# Side-chain edits in a minibinder against an ArsR family regulator

The target is an ArsR family transcriptional regulator from Actinomycetes, possibly one domain of the full protein.

Target sequence: MTKLQRPPAPHPAESVECCPAQNSNDSGRSSTDFEGLAAGLKAIADPTRLKILDIVATAPRSEVCVCDLPEPLGLTQPTVSHHLKVLVEAGLLRREKRGVWAYFSLVPAALGDLVASIPAADAPARFSVTQSGVSR

The site comprises helical residues (C67, Q77, P78, T79, S81, H82, K85), strand residues (R95, K97, R98, W101) and the loop residues G99 and V100. A 94-residue minibinder faces it with its second and third helices.

Starting binder: SPDEIYARQLEEIAERLEGAGSMEEVYRLMHEVDRVARRMEDPDLKEYYLDEFGKAFDELLEKLAGEEGAEKFQEAVQNFAYNLKMIIRRGRAQ

Structure prediction before any mutation:
């Protein structure tokens, strides 16, 4: 029996999502989150910003007034305010007004969510112990 | 009225803010602003002052964010003091 001729490809493997409404059930956009993940990681890749997060996390009521940060950091207020802006824009700190004062606290779960977004963060390296000593 | 006395005290603090030479001075004066505004007997006026002063102070801190604060400090603080004075004039007109 002769082989079947392949018909002309009716459609290349171009199933690009150009037309259909992909927003129907797609709740995940993991591949597009790498820019947000990188931005969040860059925001904490700074010793001063990590120290700010630690001060906030261990402060009474887990919050600090903007005016209380320069002394423990050994920095000027403008430098501290810059770091706070970076952390707020990254979604890691929340700023809240009380009277004339701004208070900063951790955004709940934000650091945990950032860490959980790192690819393969929970995938330990494993090797299989196989008895390959069998010659054959 | 006691609230008119407090409003005049707030104006005097805003004048002192205009000449502040450091953030330590600004914070000390803002503690006074907060303390005087909280003494307002009219609760609507108290909320108005605390809210508007807080917004203006946020704008000052945002302008000073980063390392350029020293070069622009005096201008930013003078503008802040002016904004406080305008807030107080609006509150006294109510």
């Amino acid at each position: 029996m002769t082989k079947l001729q392949r018909p002309p490809a009716p459609h290349p493997a171009e199933s690009v999502e150009c037309c259909p409404a992909q927003n129907s059930n797609d709740s995940g956009r993991s591949s597009t989150d790498f820019e947000g993940l990188a931005a969040g990681l860059k925001a904490i890749a700074d010793p001063t910003r990590l120290k700010i997060l630690d001060i906030v996390a261990t402060a009474p009521r887990s919050e600090v007034c903007v005016c209380d940060l320069p002394e423990p950091l050994g920095l000027t207020q403008p430098t501290v305010s810059h770091h706070l802006k970076v952390l707020v824009e990254a979604g890691l700190l929340r700023r809240e007004k009380r009277g004339v004062w701004a208070y900063f606290s951790l955004v709940p779960a934000a650091l945990g969510d950032l860490v959980a977004s790192i690819p393969a963060a929970d995938a330990p390296a494993r090797f299989s112990v196989t008895q390959s000593g069998v010659s054959r | 009225s006691p609230d008119e006395i407090y409003a005049r005290q707030l104006e005097e603090i805003a004048e002192r803010l205009e000449g502040a030479g450091s953030m330590e001075e600004v914070y000390r004066l803002m503690h006074e602003v907060d303390r005087v505004a909280r003494r307002m007997e009219d609760p609507d006026l108290k909320e108005y002052y605390l809210d508007e002063f807080g917004k203006a102070f946020d704008e000052l801190l945002e302008k000073l964010a980063g390392e350029e604060g020293a070069e622009k400090f005096q201008e930013a603080v003078q503008n802040f003091a002016y904004n406080l004075k305008m807030i107080i004039r609006r509150g006294r007109a109510q």

All structures and outcomes here are model predictions, not experimental results. Each candidate is built on the best design so far, called the template, and compared with it.

## Helix 3 and the target loop

The first candidate is L50V+G54Y. The binder's L50 rests on target G99, while G54 grazes K97 and V100. The pair is predicted to leave the binder binding much less tightly. No reliable pose emerges. Tyrosine may crowd the loop, or valine may fall short of it; the effects cannot be separated.

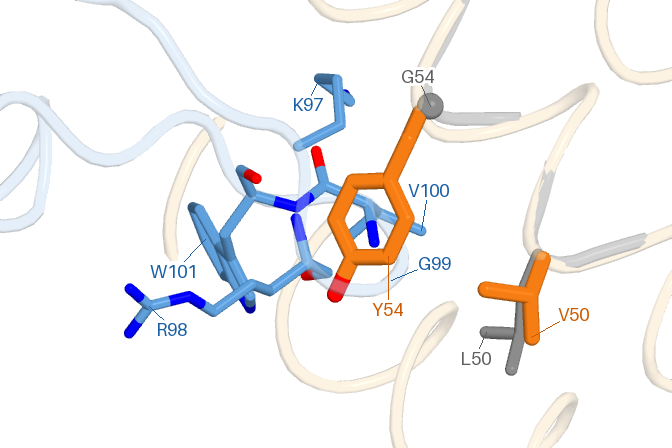
L50V+G54Y overlaid on the earlier pose near target K97 to W101, with old side chains gray, new ones orange and target residues blue. Here and below, any dashes link polar atoms that lie close in one sampled model; a bond that most other predictions lack is treated as absent in the text.

F57K replaces a ring lying against target W101. Were the binder to take it on, a large loss of binding would be expected. The model cannot place this candidate with confidence, perhaps because a charged amine suits a nonpolar contact poorly.

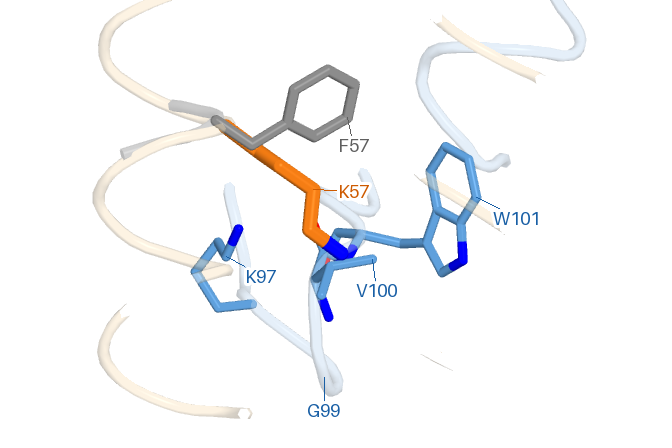
F57K overlaid on the earlier pose near target V100 and W101.

## Around the target's helical face

M23F+L61E changes two marginal contacts, M23 with target Q77 and L61 with S81. The prediction is an improvement, and this candidate becomes the template. F23 packs against Q77 and P78, and E61 hydrogen-bonds to Q77 and S81. The binder's Y27 and H31 also reach target C67. A broad ring plausibly suits proline, and a carboxylate the polar side chains, but neither edit can be credited alone.

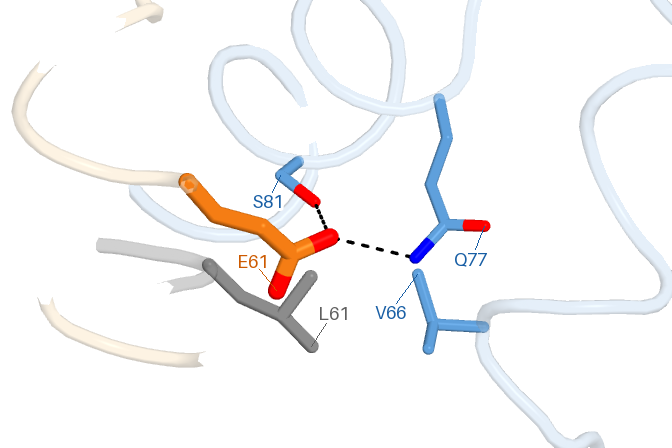
L61E beside target V66, Q77 and S81.

## The surroundings of V100 and W101

G54E alters a glycine whose backbone now hydrogen-bonds to target K97. The edit is predicted to weaken binding greatly. No dependable pose is found, which suggests little room for a side chain despite the nearby positive charges.

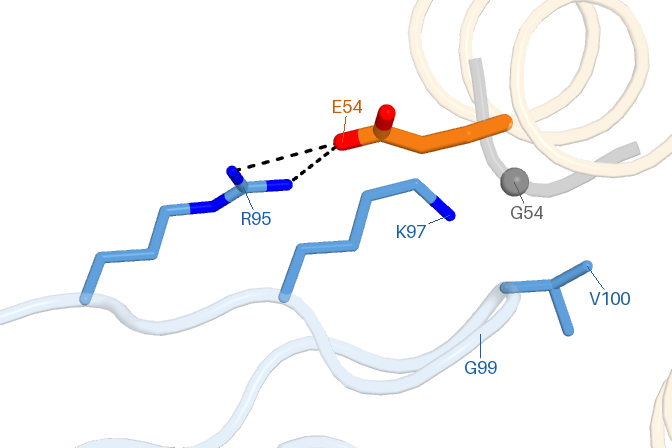
G54E near target R95, K97, G99 and V100.

D34F replaces an aspartate lying against target V100 and W101. With it, the binder would be expected to lose much of its affinity. Its placement becomes uncertain; the neighbours are hydrophobic, but the ring may be too bulky.

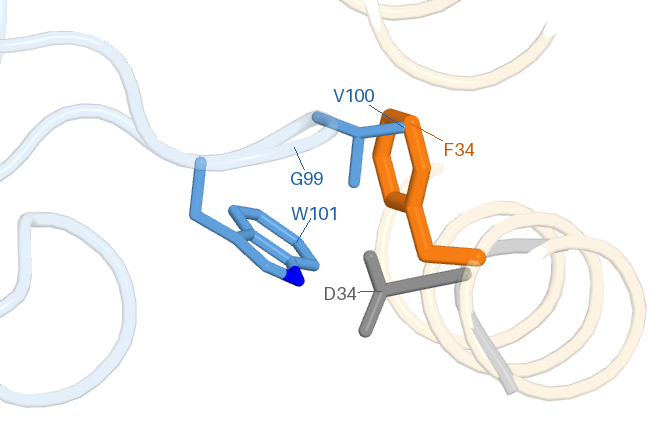
D34F overlaid on the earlier pose near target G99, V100 and W101.

F57L exchanges the ring against target W101 for a branched chain. Modelled binding improves, and the edit joins the template. L57 still packs on W101. The binder's G66 and E68 gain hydrogen bonds to target P78 and T79, while the C67 contacts of Y27 and H31 and the E61 bond to Q77 are lost. A smaller nonpolar group may let the helix settle differently.

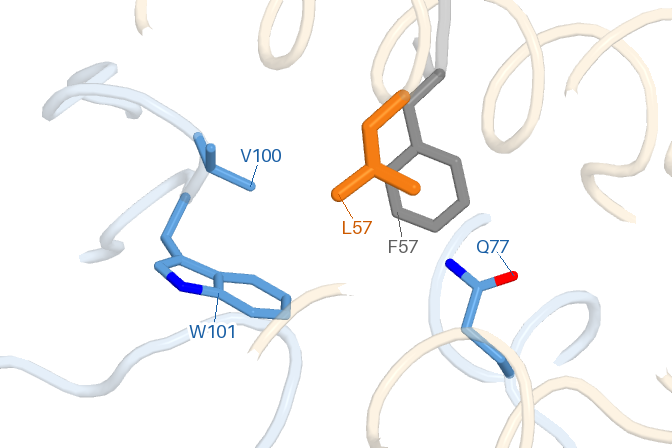
F57L beside target Q77, V100 and W101.

R38E reverses the charge of a residue that only brushes target R98 and G99. The binder is then predicted to hold the target less tightly. E38 finds no lasting partner, and the bonds from the binder's G66 and E68 disappear. Glutamate might seem suited to R98, but it may lack the reach.

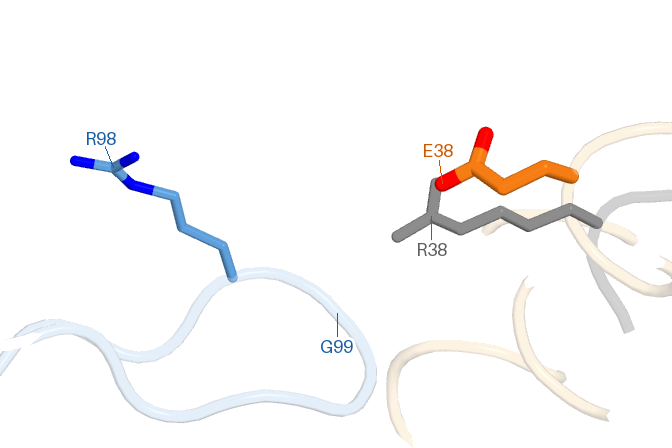
R38E near target R98 and G99.

D34H replaces the aspartate, which in this template rests on target V100. Were it adopted, predicted binding would fall sharply. H34 packs against W101 instead, so the ring may be unable to occupy the aspartate's place.

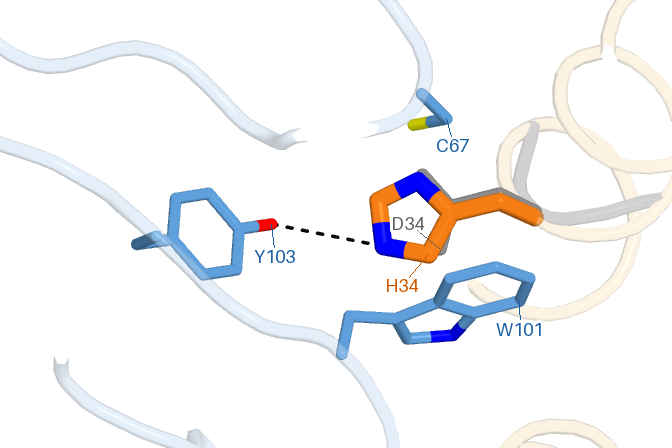
D34H near target C67, W101 and Y103, with the old binder overlaid on the new pose.

L50M alters a residue in faint contact with target G99 and V100. The computed result is essentially no change, and the template keeps leucine. M50 packs more fully on both residues, but contact at this edge apparently adds little.

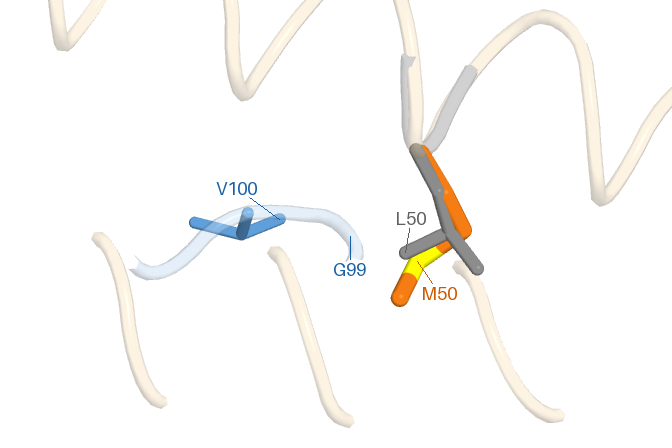
L50M beside target G99 and V100.

## Across both binder helices

Y27F removes the hydroxyl from a residue that packs on target C67, Q77 and W101 and hydrogen-bonds to Q77. The edit is expected to loosen binding. F27 retains C67 and W101 but loses Q77. The binder's H31, D34 and R38 gain hydrogen bonds while G66 and E68 lose theirs. The missing polar link to Q77 is a likely cause.

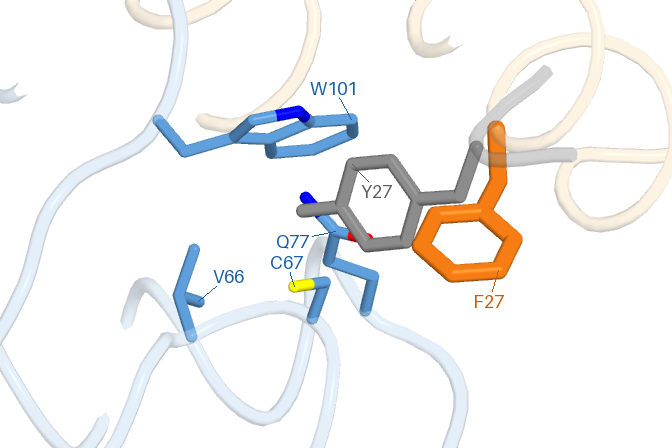
Y27F among target V66, C67, Q77 and W101.

G54D+L64M changes the glycine bonded to target K97 and a leucine resting on P78. Together they would be expected to cost a great deal of affinity. M64 keeps the P78 contact, and D54 forms a salt bridge with R95. The binder's D51 pairs with K97, but D58 loses its own bridge to that lysine. Crowding at position 54 may outweigh the new charge pairs, although L64M could contribute.

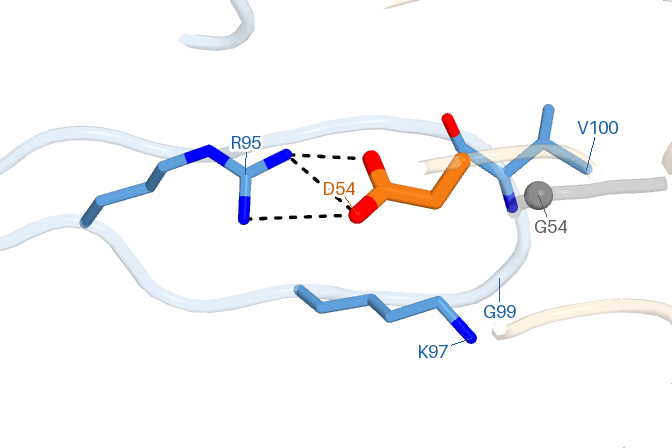
G54D beside target R95, K97, G99 and V100.

G54E+G66E replaces glycines whose backbones bond to target K97 and P78, respectively. The prediction is a regression from the template. E54 forms a salt bridge with R95, E66 makes no stable contact, and the binder's D58 again loses K97. The drop is milder than for G54E alone, but the templates differ, so G66E cannot be said to help.

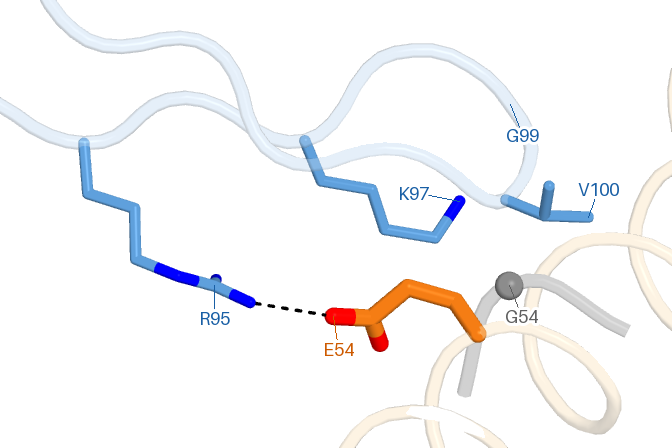
G54E beside target R95, K97, G99 and V100.

M30L changes a methionine packed against target W101. It is predicted to leave the binder holding less tightly. L30 still touches W101, while the binder's D34 gains a bond to the V100 backbone and D58 stops packing on K97. These contacts do not clearly explain the loss; an unbranched chain may simply fit better.

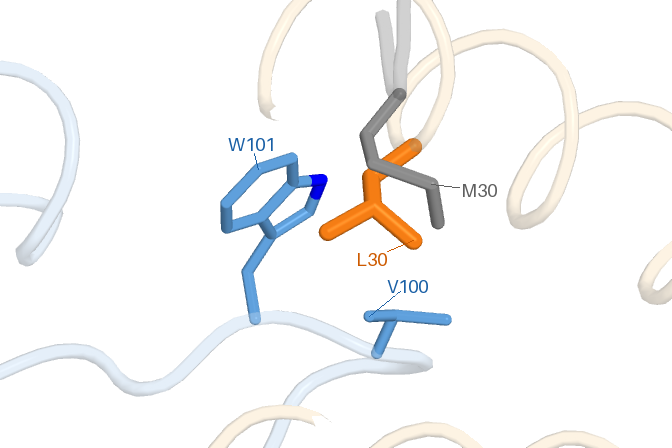
M30L beside target V100 and W101.

F53Y+E68P alters a ring that skims target V100 and a loop residue hydrogen-bonded to T79. Were the binder to take on both, the modelled result would be weaker binding. Y53 remains marginal, and P68 has no persistent contact. The binder's E67 gains a bond to target T76, but G66 loses P78. Proline may disturb the loop, though its effect is not isolated.

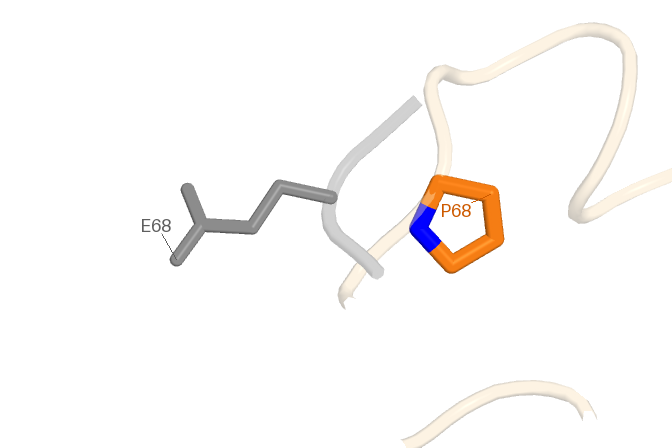
E68P with the old binder overlaid on the new pose and no target residue close enough to draw.

## Side chains flanking W101

L57A shortens the leucine against target W101. Computed binding falls far below the template's. A57 touches V100 instead, and a new salt bridge from the binder's E61 to target R95 does not compensate. Alanine is presumably too small to cover the tryptophan.

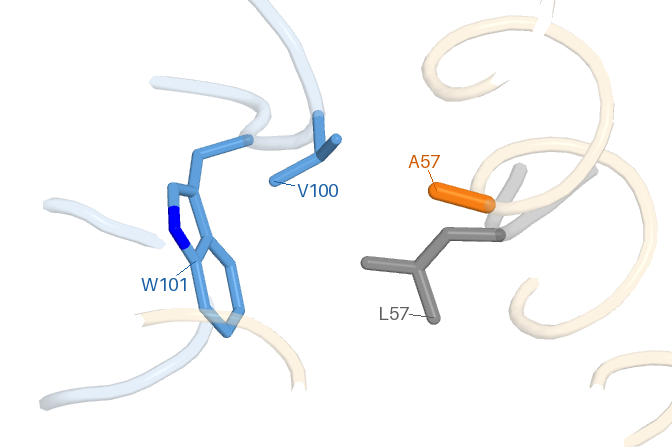
L57A beside target V100 and W101.

D34S puts a small, neutral residue in place of the aspartate on target V100. It leaves predicted binding far weaker. No convincing pose results. Bulk alone therefore cannot explain this position's sensitivity, and the carboxylate itself may matter.

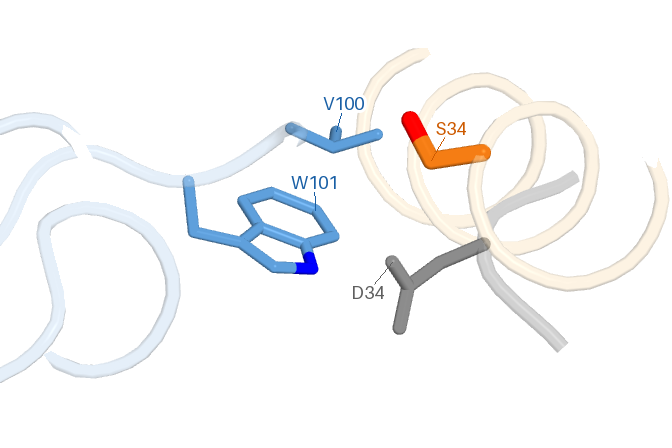
D34S overlaid on the earlier pose near target V100 and W101.

Y27R replaces the tyrosine that contacts target C67 and W101 and bonds to Q77. With this edit, the binder would be expected to bind much more tightly, and it becomes the template. R27 keeps that packing and the Q77 bond. The binder's H31, D34 and R38 gain hydrogen bonds to target W101 and the V100 and R98 backbones, while G66 and E68 lose theirs. Y27F shows the same shifts, so they cannot alone explain the gain. Arginine may combine polar bonding to Q77 with a favourable cation–π contact on W101.

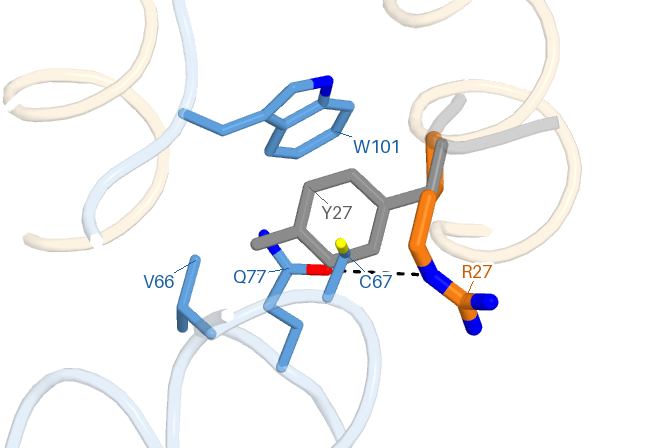
Y27R among target V66, C67, Q77 and W101.

## The assembled interface

The best design carries M23F+Y27R+F57L+L61E. Its modelled interface is confident, and its predicted binding is far stronger than the starting binder's.

Final binder: SPDEIYARQLEEIAERLEGAGSFEEVRRLMHEVDRVARRMEDPDLKEYYLDEFGKALDELEEKLAGEEGAEKFQEAVQNFAYNLKMIIRRGRAQ

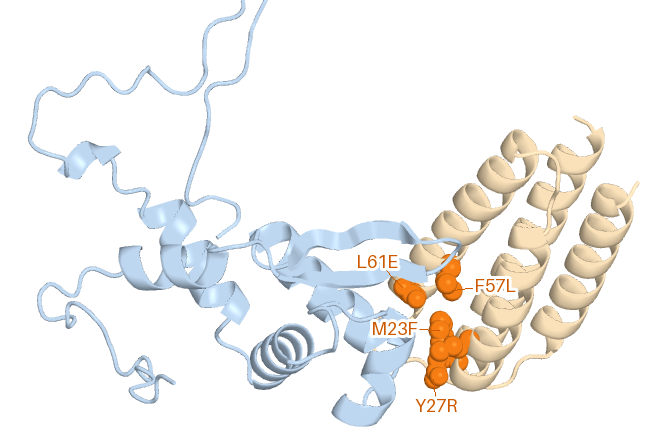
The final complex, with the target pale blue, the binder pale orange and side chains that differ from the start as orange spheres.

## What the target asks of a binder

The predictions favor a close fit around target W101 and V100. On the binder, position 57 needs a medium nonpolar side chain: leucine surpasses phenylalanine, while alanine and lysine fare very poorly. Position 30 prefers methionine to leucine. Position 27 does best with arginine, which packs on W101 while bonding to Q77, and H31 adds contacts with C67 and W101.

Along the target's loop and strand, the predictions favor the binder's D34, R38 and G54, which hydrogen-bond to V100, R98 and K97. Position 50 accepts leucine or methionine. On the helical face, F23 and E61 are favored as a pair, engaging target Q77, P78 and S81. The binder's D58 forms salt bridges with target R95 and K97, and E62 with K85, although neither is tested by an edit.

The changes to avoid are replacing the binder's D34, reversing the charge at 38, removing the polar group at 27, and adding a side chain at 54, even one that makes a salt bridge.